The target is ribosomal RNA large subunit methyltransferase H: MEITIVAVGKIKERYLKEGIAEYLKRLSPYARLAVIEVDDENAPENLSPAEAEKVVKKEGERILAKITPSSFVIALDLKGKNLSSEEFAHFISEKNLYGQSKLTFIIGGSLGLSREVLERADFKLSFGRMTYPHQLMRLILLEQIYRAFKIIRGEPYHK

The starting design is an 85-residue minibinder: MSPLAKFVAENHEDYTEEDEALVEEMSAEIEALADEIDDEDADEALLFAAVRYYTELMKEGRASGLSRLVLVYYFYKYEARKARR

The predicted pose of the binder on its target:
């Protein structure tokens, strides 16, 4: 199974880089994983709605350019479906069984995802009502994917 | 109630006294790890320790909603310090 994470913005902090690298290492027995970073737009705090829409649209264009046409696209979105760990594991397992061996997860920037990205998405996933910092979303998503594979393989995780 | 416990209580469903005790244990372990990190920036050391602690919980299959909120708290604490400049 191939899993690609397309994320807006570059992780610069060494502590986040090290955490993400450890997760990628731990996941390598389960899937071929790649993280693709696309450039963010600098977004001042006092953006007008029109300026915010332009930022989100430009980031969306960069995201869409990185999506393999044949992949199943999962957008991380606050209004998406909240899945339990077991439901998420089942979701991934079913995709693999039914020939969807290429998954793309999308993590937007601080202003969210464009309409065009959301329309491209085959599924919208939520981690609940909490708005997580986008720099941490990669780490949290990788943890959820790892948990899913441990459940799929019947390996100890939630003991 | 500590600022960490207050943050977690505000963001966790059905927060209990048992949850608060677990959060305090996580905080204590993170602080102990941070003391081992030779970094002059105390909040950066705490964030690094929190990421390491969360990663170890993950390896052991013990990562939880509480541990995610604890990690987010230390991230925001570090970011708030940077923003005060």
């Amino acid at each position: 199974m191939e899993i690609t994470i397309v994320a807006v913005g570059k992780i610069k902090e060494r502590y986040l880089k090290e955490g993400i690298a450890e997760y990628l290492k731990r996941l390598s027995p389960y899937a071929r994983l790649a993280v693709i970073e696309v450039d963010d737009e600098n977004a001042p705090e006092n953006l007008s709605p029109a300026e915010a829409e332009k930022v989100v649209k430009k980031e969306g264009e960069r995201i869409l350019a990185k999506i393999t046409p044949s992949s199943f696209v999962i957008a991380l979105d606050l209004k998406g479906k909240n899945l339990s760990s077991e439901e998420f594991a089942h979701f991934i397992s079913e995709k693999n069984l039914y020939g969807q061996s290429k998954l793309t997860f999308i993590i937007g920037g601080s202003l969210g995802l464009s309409r065009e990205v959301l329309e491209r998405a085959d599924f919208k996933l939520s981690f609940g009502r909490m708005t997580y910092p986008h720099q941490l979303m990669r780490l949290i998503l990788l943890e959820q994917i790892y948990r899913a594979f441990k459940i799929i393989r019947g390996e100890p995780y939630h003991k | 109630m500590s600022p960490l416990a207050k943050f977690v209580a505000e963001n966790h469903e059905d927060y209990t006294e048992e949850d608060e005790a677990l959060v305090e244990e996580m905080s204590a372990e993170i602080e102990a790890l941070a003391d081992e990190i030779d970094d002059e920036d105390a909040d950066e050391a705490l964030l690094f320790a929190a990421v390491r602690y969360y990663t170890e919980l993950m390896k052991e299959g013990r990562a939880s909603g509480l541990s995610r909120l604890v990690l987010v708290y230390y991230f925001y604490k570090y970011e708030a310090r940077k923003a005060r400049r």

The site spans two helical stretches of the target and nearby loops. Binder helix 3 lies along target Y15, E22, Y23 and R26 and reaches L139 and E143. Helix 4 covers the target loop from M130 to Q135 and the adjoining L136 and I140, while helix 1 also touches target M130. All structures here, and all verdicts on whether binding strengthens, weakens or holds, are computed rather than measured.

## Step 1: positions 47, 48, 59 and 63

The binder changes L to F at position 47, F to E at 48, K to E at 59 and A to V at 63. Predicted affinity rises sharply, making this the current lead.

L47 touched only target Y15, whereas the larger F47 also reaches L16 and L136. E48 stays against target Y15 and forms a salt bridge with R14. E59 gives up lysine's pairing with target E22, but turns a like-charge encounter with R26 into a salt bridge. V63 remains against target E143, losing a backbone hydrogen bond to R147. Fuller packing and better charge matching may both help, though no substitution is isolated.

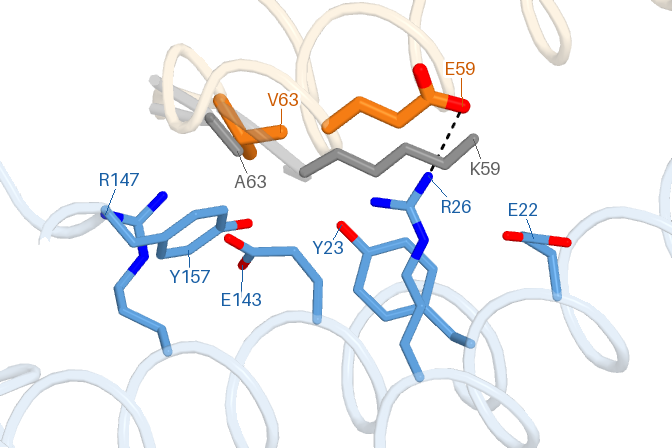
K to E at 59 and A to V at 63 near target E22, R26 and E143, with old side chains gray, new ones orange and target residues blue. These views use one predicted model apiece and draw its polar contacts as dashes; the text goes by what most predictions agree on, which may be fewer bonds.

## Step 2: positions 27 and 55

S to A at position 27 and T to L at 55 are predicted to boost binding, and both are carried forward.

T55 only grazed target G19, while L55 rests against both G19 and Y23. Glycine leaves room on a helix surface, which leucine plausibly fills. Binder position 27 has no lasting target contact, although alanine could favor its helix.

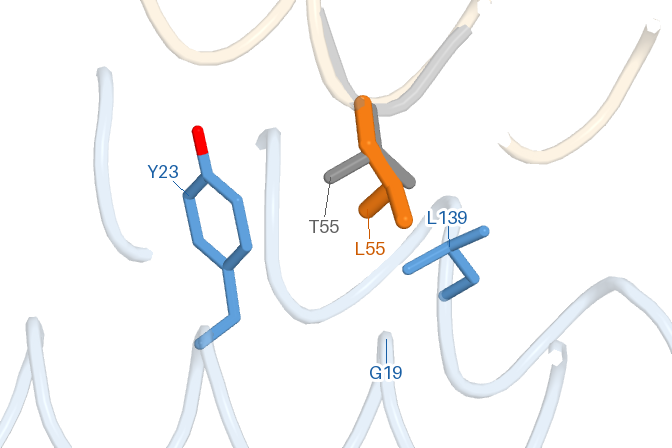
T to L at 55, beside target G19 and Y23.

## Step 3: positions 44, 55 and 75

With E to H at position 44, L to D at 55 and F to M at 75, predicted affinity falls steeply. The current lead stays.

In the lead, E44 hydrogen-bonds to target Y15, L55 covers G19 and Y23, and F75 sits against P133, Q135 and L136. The variant cannot be placed reliably, so its contacts are unknown. Burying a charged aspartate where leucine sat is one likely cost.

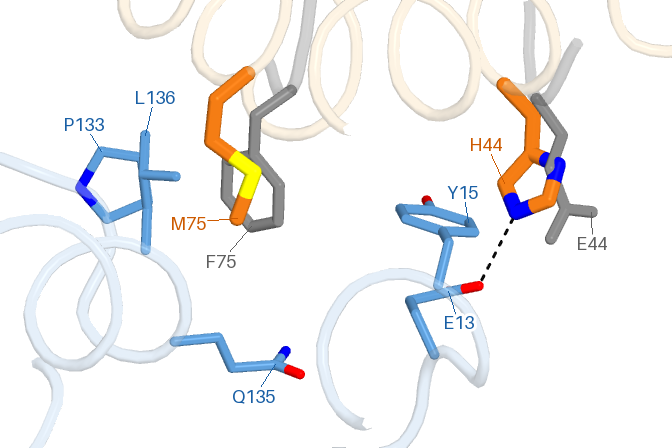
F to M at 75 and E to H at 44, near target Y15, P133 and L136.

## Step 4: positions 44, 54, 58 and 60

This step combines E to D at position 44, Y to F at 54, M to I at 58 and E to S at 60. It is predicted to bind more weakly and is set aside.

The shorter D44 loses the hydrogen bond to target Y15. Branched I58 touches target Y23 and R26 but lacks methionine's reach to L139 and E143, and its backbone hydrogen bonds disappear. Either loss could matter. F54 still meets target L139, and S60 gives up only a glancing contact with K159.

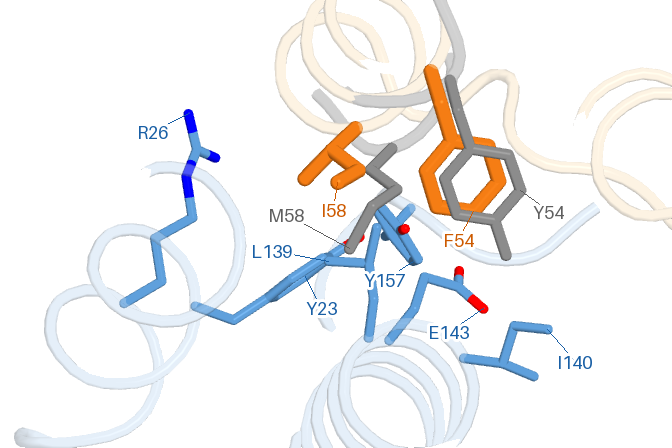
M to I at 58 and Y to F at 54, among target Y23, R26, L139 and E143.

## Step 5: positions 10 and 75

E to M at position 10 and F to K at 75 are predicted to destabilize the complex, so neither is kept.

K75 forms a salt bridge with target E13 and still touches P133 and L136, but leaves Q135. Meanwhile, binder Y78 loses its hydrogen bond to target E13, and M10 lacks the backbone bond to target R129. The new charge pair apparently does not repay these losses.

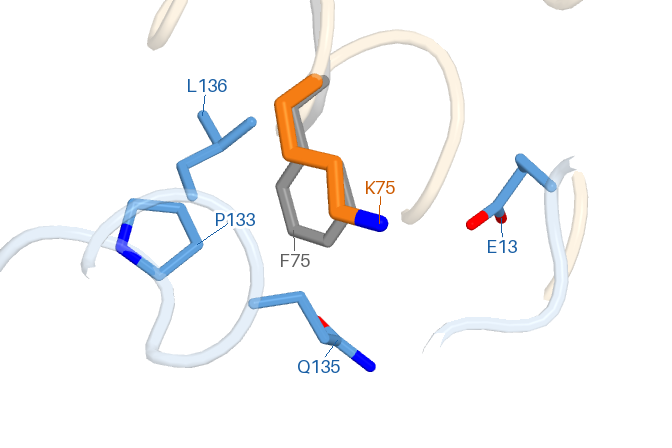
F to K at 75, with target E13, P133, Q135 and L136.

## Step 6: positions 48, 51 and 68

Next come E to L at position 48, V to H at 51 and R to S at 68. Predicted affinity drops heavily, and the lead is unchanged.

No dependable binding arrangement emerges. V51 had nestled against target Y15 and L16, where a larger, polar histidine may fit poorly. Serine also cannot reproduce the salt bridge from R68 to target E143.

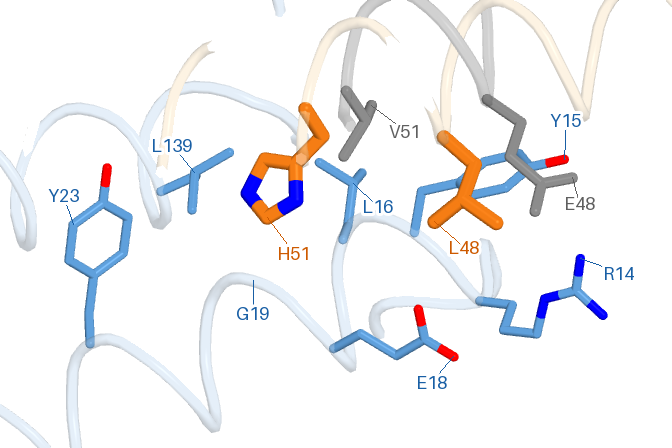
V to H at 51 and E to L at 48, near target R14, Y15 and L16.

## Step 7: positions 59 and 76

E to K at position 59 and Y to D at 76 leave predicted binding about level. The current lead is retained.

K59 replaces the salt bridge to target R26 with neighboring positive charges, and D76 keeps little of tyrosine's contact with target P133. Both look unfavorable, so the contacts do not explain the tie. It does suggest that the charge at 59 was not the main source of the gain in step 1.

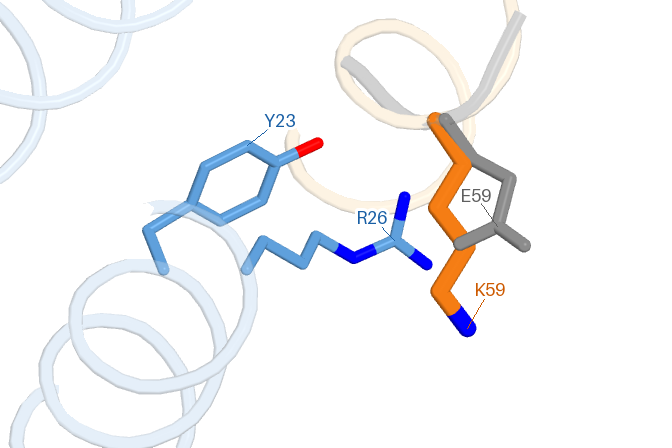
E to K at 59, next to target Y23 and R26.

## Step 8: positions 68 and 78

Changing R to P at position 68 and Y to H at 78 is predicted to diminish binding, and the pair is dropped.

P68 keeps target Y132 and adds I140, but loses the salt bridge to E143. Proline may also strain helix 4, since it lacks a backbone hydrogen-bond donor. H78 still touches target E13, without tyrosine's hydrogen bond.

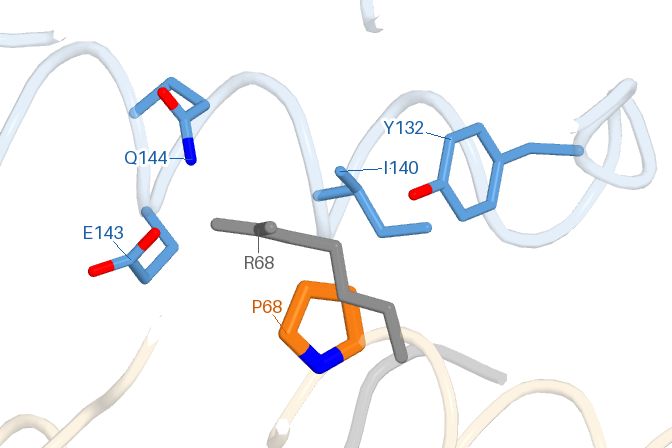
R to P at 68, among target Y132, I140 and E143.

## Step 9: positions 44 and 82

After E to K at position 44 and K to S at 82, the binder is predicted to bind far more weakly. The lead stands.

E44 lay against target Y15 and hydrogen-bonded to it, whereas K44 merely brushes Y15 and E13. K82 had only a faint contact with target E13 to lose. That points tentatively to position 44, where lysine cannot accept a hydrogen bond as glutamate does.

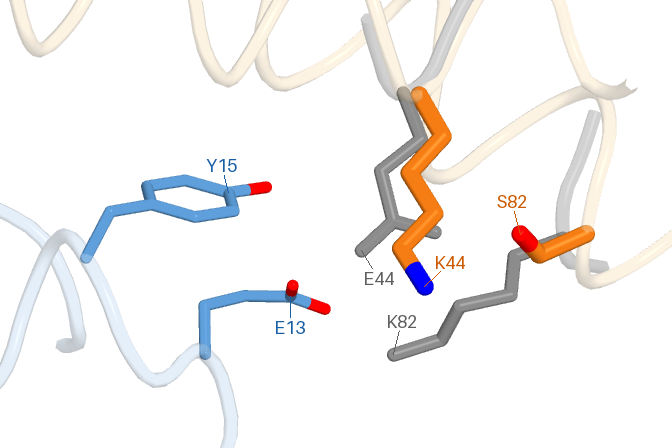
E to K at 44 and K to S at 82, near target E13 and Y15.

## Step 10: positions 13, 71, 72 and 82

The binder takes E to D at position 13, L to Q at 71, V to L at 72 and K to L at 82. The set is predicted to destabilize the complex severely and is discarded.

Its placement is uncertain. In the lead, L71 covers target L136, and V72 fits among M130, Y132 and P133. Glutamine adds polarity to this nonpolar patch, and leucine at 72 may crowd it. Binder positions 13 and 82 had only marginal contacts.

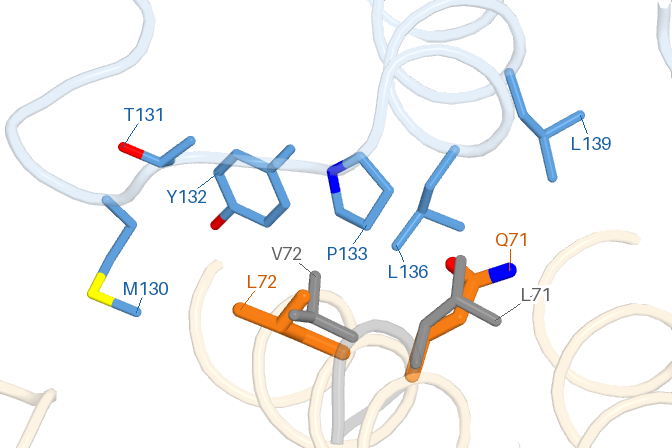
V to L at 72 and L to Q at 71, against target M130, Y132, P133 and L136.

## Step 11: positions 11, 35 and 68

With N to F at position 11, D to E at 35 and R to H at 68, the design is predicted to bind more tightly. It becomes the current lead.

F11 meets target M130 as asparagine did, but offers a larger nonpolar face that suits methionine. H68 keeps target Y132 and trades the E143 salt bridge for contact with I140. Proline touched the same two residues, so those contacts alone seem not to ensure a gain. E35 makes no stable contact. Elsewhere, binder Y54 gains target Y23, and binder M58 shifts from L139 and E143 toward R26. The credit cannot be divided.

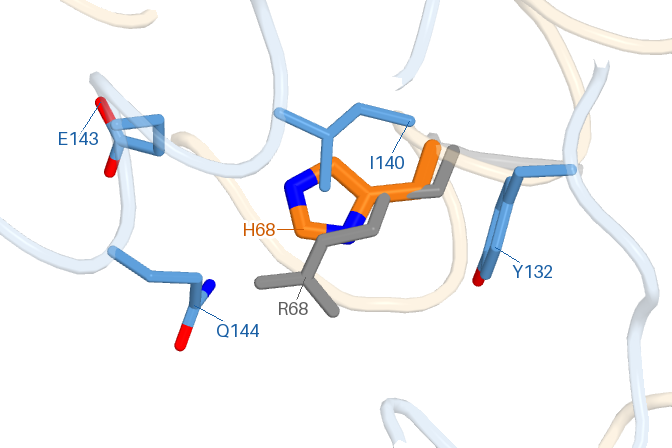
R to H at 68, among target Y132, I140 and E143.

## Step 12: positions 48, 63, 78 and 82

Here the substitutions are E to I at position 48, V to I at 63, Y to W at 78 and K to R at 82. Predicted affinity falls sharply, and none is adopted.

I48 and I63 preserve their predecessors' contacts, and R82 just grazes target E13. W78 still touches that glutamate but loses the hydrogen bond. These modest differences do not fully explain so large a fall.

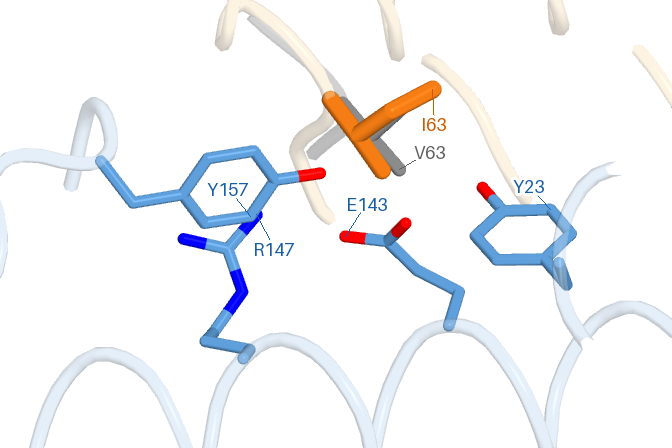
V to I at 63, beside target E143 and R147.

## Step 13: positions 10, 48 and 82

E to M at position 10, E to R at 48 and K to R at 82 are predicted to diminish binding greatly. The lead holds.

M10 loses the backbone hydrogen bond to target R129. R48 still touches target Y15, but binder E44 no longer hydrogen-bonds to it, and binder L55 and F75 each lose some packing. A positive side chain near target R14 may unsettle this end of the interface.

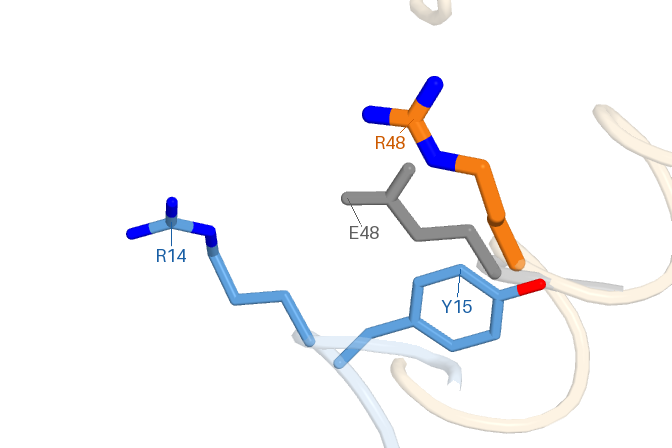
E to R at 48, beside target R14 and Y15.

## Step 14: positions 60 and 68

Pairing E to I at position 60 with H to F at 68 sends predicted affinity far down, so both are left behind.

F68 retains target I140 but loses Y132, and I60 gives up a slight contact with target H158. Binder E10 also loses its bond to target R129, and V63 its contact with E143. Histidine's smaller, polar ring may suit this partly charged spot better.

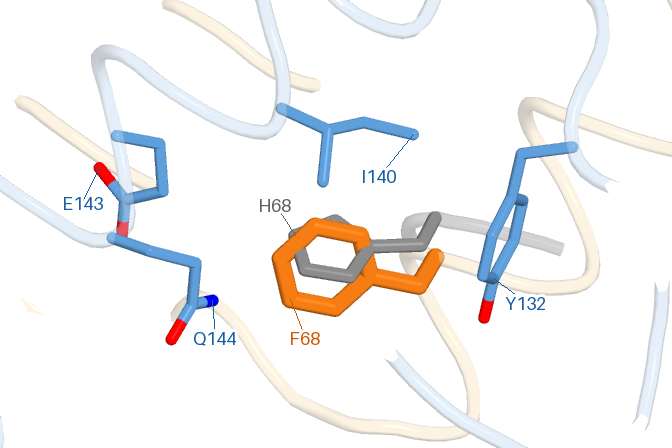
H to F at 68, among target Y132, I140 and E143.

## Step 15: positions 7, 69 and 75

F to Y at position 7, L to P at 69 and F to V at 75 are predicted to destabilize the complex strongly. The lead remains.

The variant has no trustworthy modelled position. F7 and L69 had both rested on target M130. Proline could disrupt helix 4, while valine offers target P133, Q135 and L136 much less surface than F75.

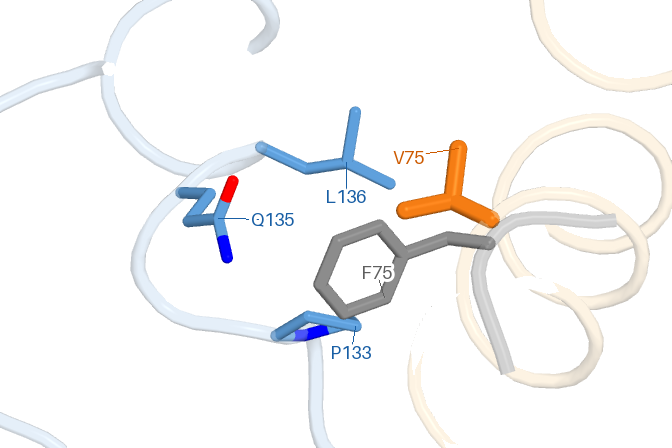
F to V at 75, facing target P133, Q135 and L136.

## Step 16: positions 11, 48, 55 and 75

This variant carries F to L at position 11, E to M at 48, L to I at 55 and F to T at 75. It is predicted to bind much more weakly and is not kept.

New contacts cannot be assigned with confidence. The original residues touch target M130, Y15, Y23 and P133, respectively, so several poorer fits across the site may add up.

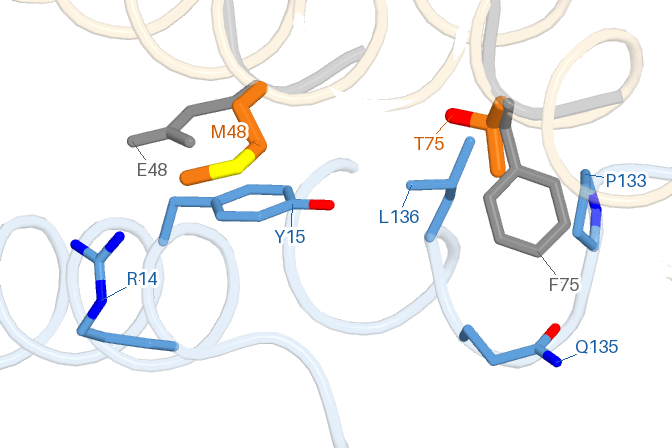
F to T at 75 and E to M at 48, overlaid on the lead's pose near target Y15, P133 and L136.

## Step 17: positions 59, 75 and 82

With E to V at position 59, F to T at 75 and K to L at 82, predicted affinity falls. The lead is unchanged.

V59 touches target R26 without a salt bridge, and position 82 stays out of contact. T75 keeps phenylalanine's three target neighbors, but binder Y78 loses target E13 altogether. Its hydrogen bond also vanished in step 5, suggesting that F75 helps position Y78.

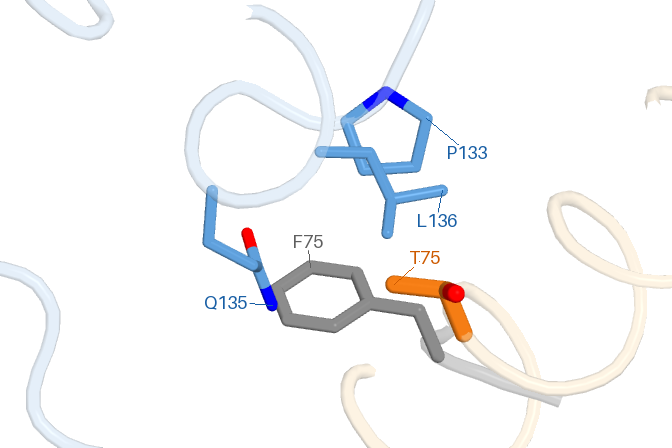
F to T at 75, facing target P133, Q135 and L136.

## Step 18: positions 48, 63 and 68

E to W at position 48, V to N at 63 and H to Q at 68 are predicted to diminish binding drastically, and are set aside.

No reliable complex is obtained. Tryptophan may crowd target Y15, while the two polar amides may poorly replace V63 against target E143 and H68 against Y132 and I140.

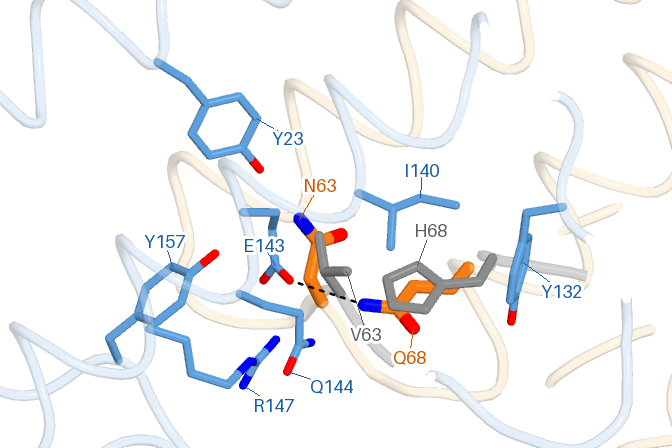
V to N at 63 and H to Q at 68, near target Y132, I140, E143 and R147.

## The resulting design

The best design is the lead from step 11, which includes the substitutions of steps 1 and 2 and is predicted to bind far more tightly than the start.

Its sequence is: MSPLAKFVAEFHEDYTEEDEALVEEMAAEIEALAEEIDDEDADEALFEAAVRYYLELMEEGRVSGLSHLVLVYYFYKYEARKARR

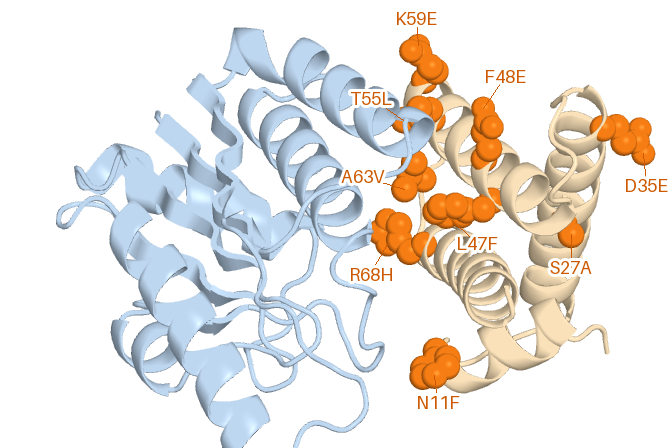
The final complex, with the target pale blue, the binder pale orange and side chains that differ from the start as orange spheres.

## What this target wants

The predictions favor broad, closely fitted nonpolar packing, though grouped substitutions make each preference an inference. On binder helix 3, that means F47 and a small V51 against target Y15 and L16, with Y54, L55 and a flexible M58 around target Y23. Binder F7, F11 and L69 gather on target M130, while L71, V72 and an aromatic F75 cover the target's P133 and L136 patch.

Around this core, they favor hydrogen bonds from binder E44 to target Y15 and from Y78 to target E13, plus glutamate at 48, valine at 63 and histidine at 68. The salt bridges to target R26 and E143 appear less essential. The predictions argue against polar or charged residues in the nonpolar patches, proline in helix 4, removing the ring at 75, and giving up the hydrogen bonds at 44 and 78.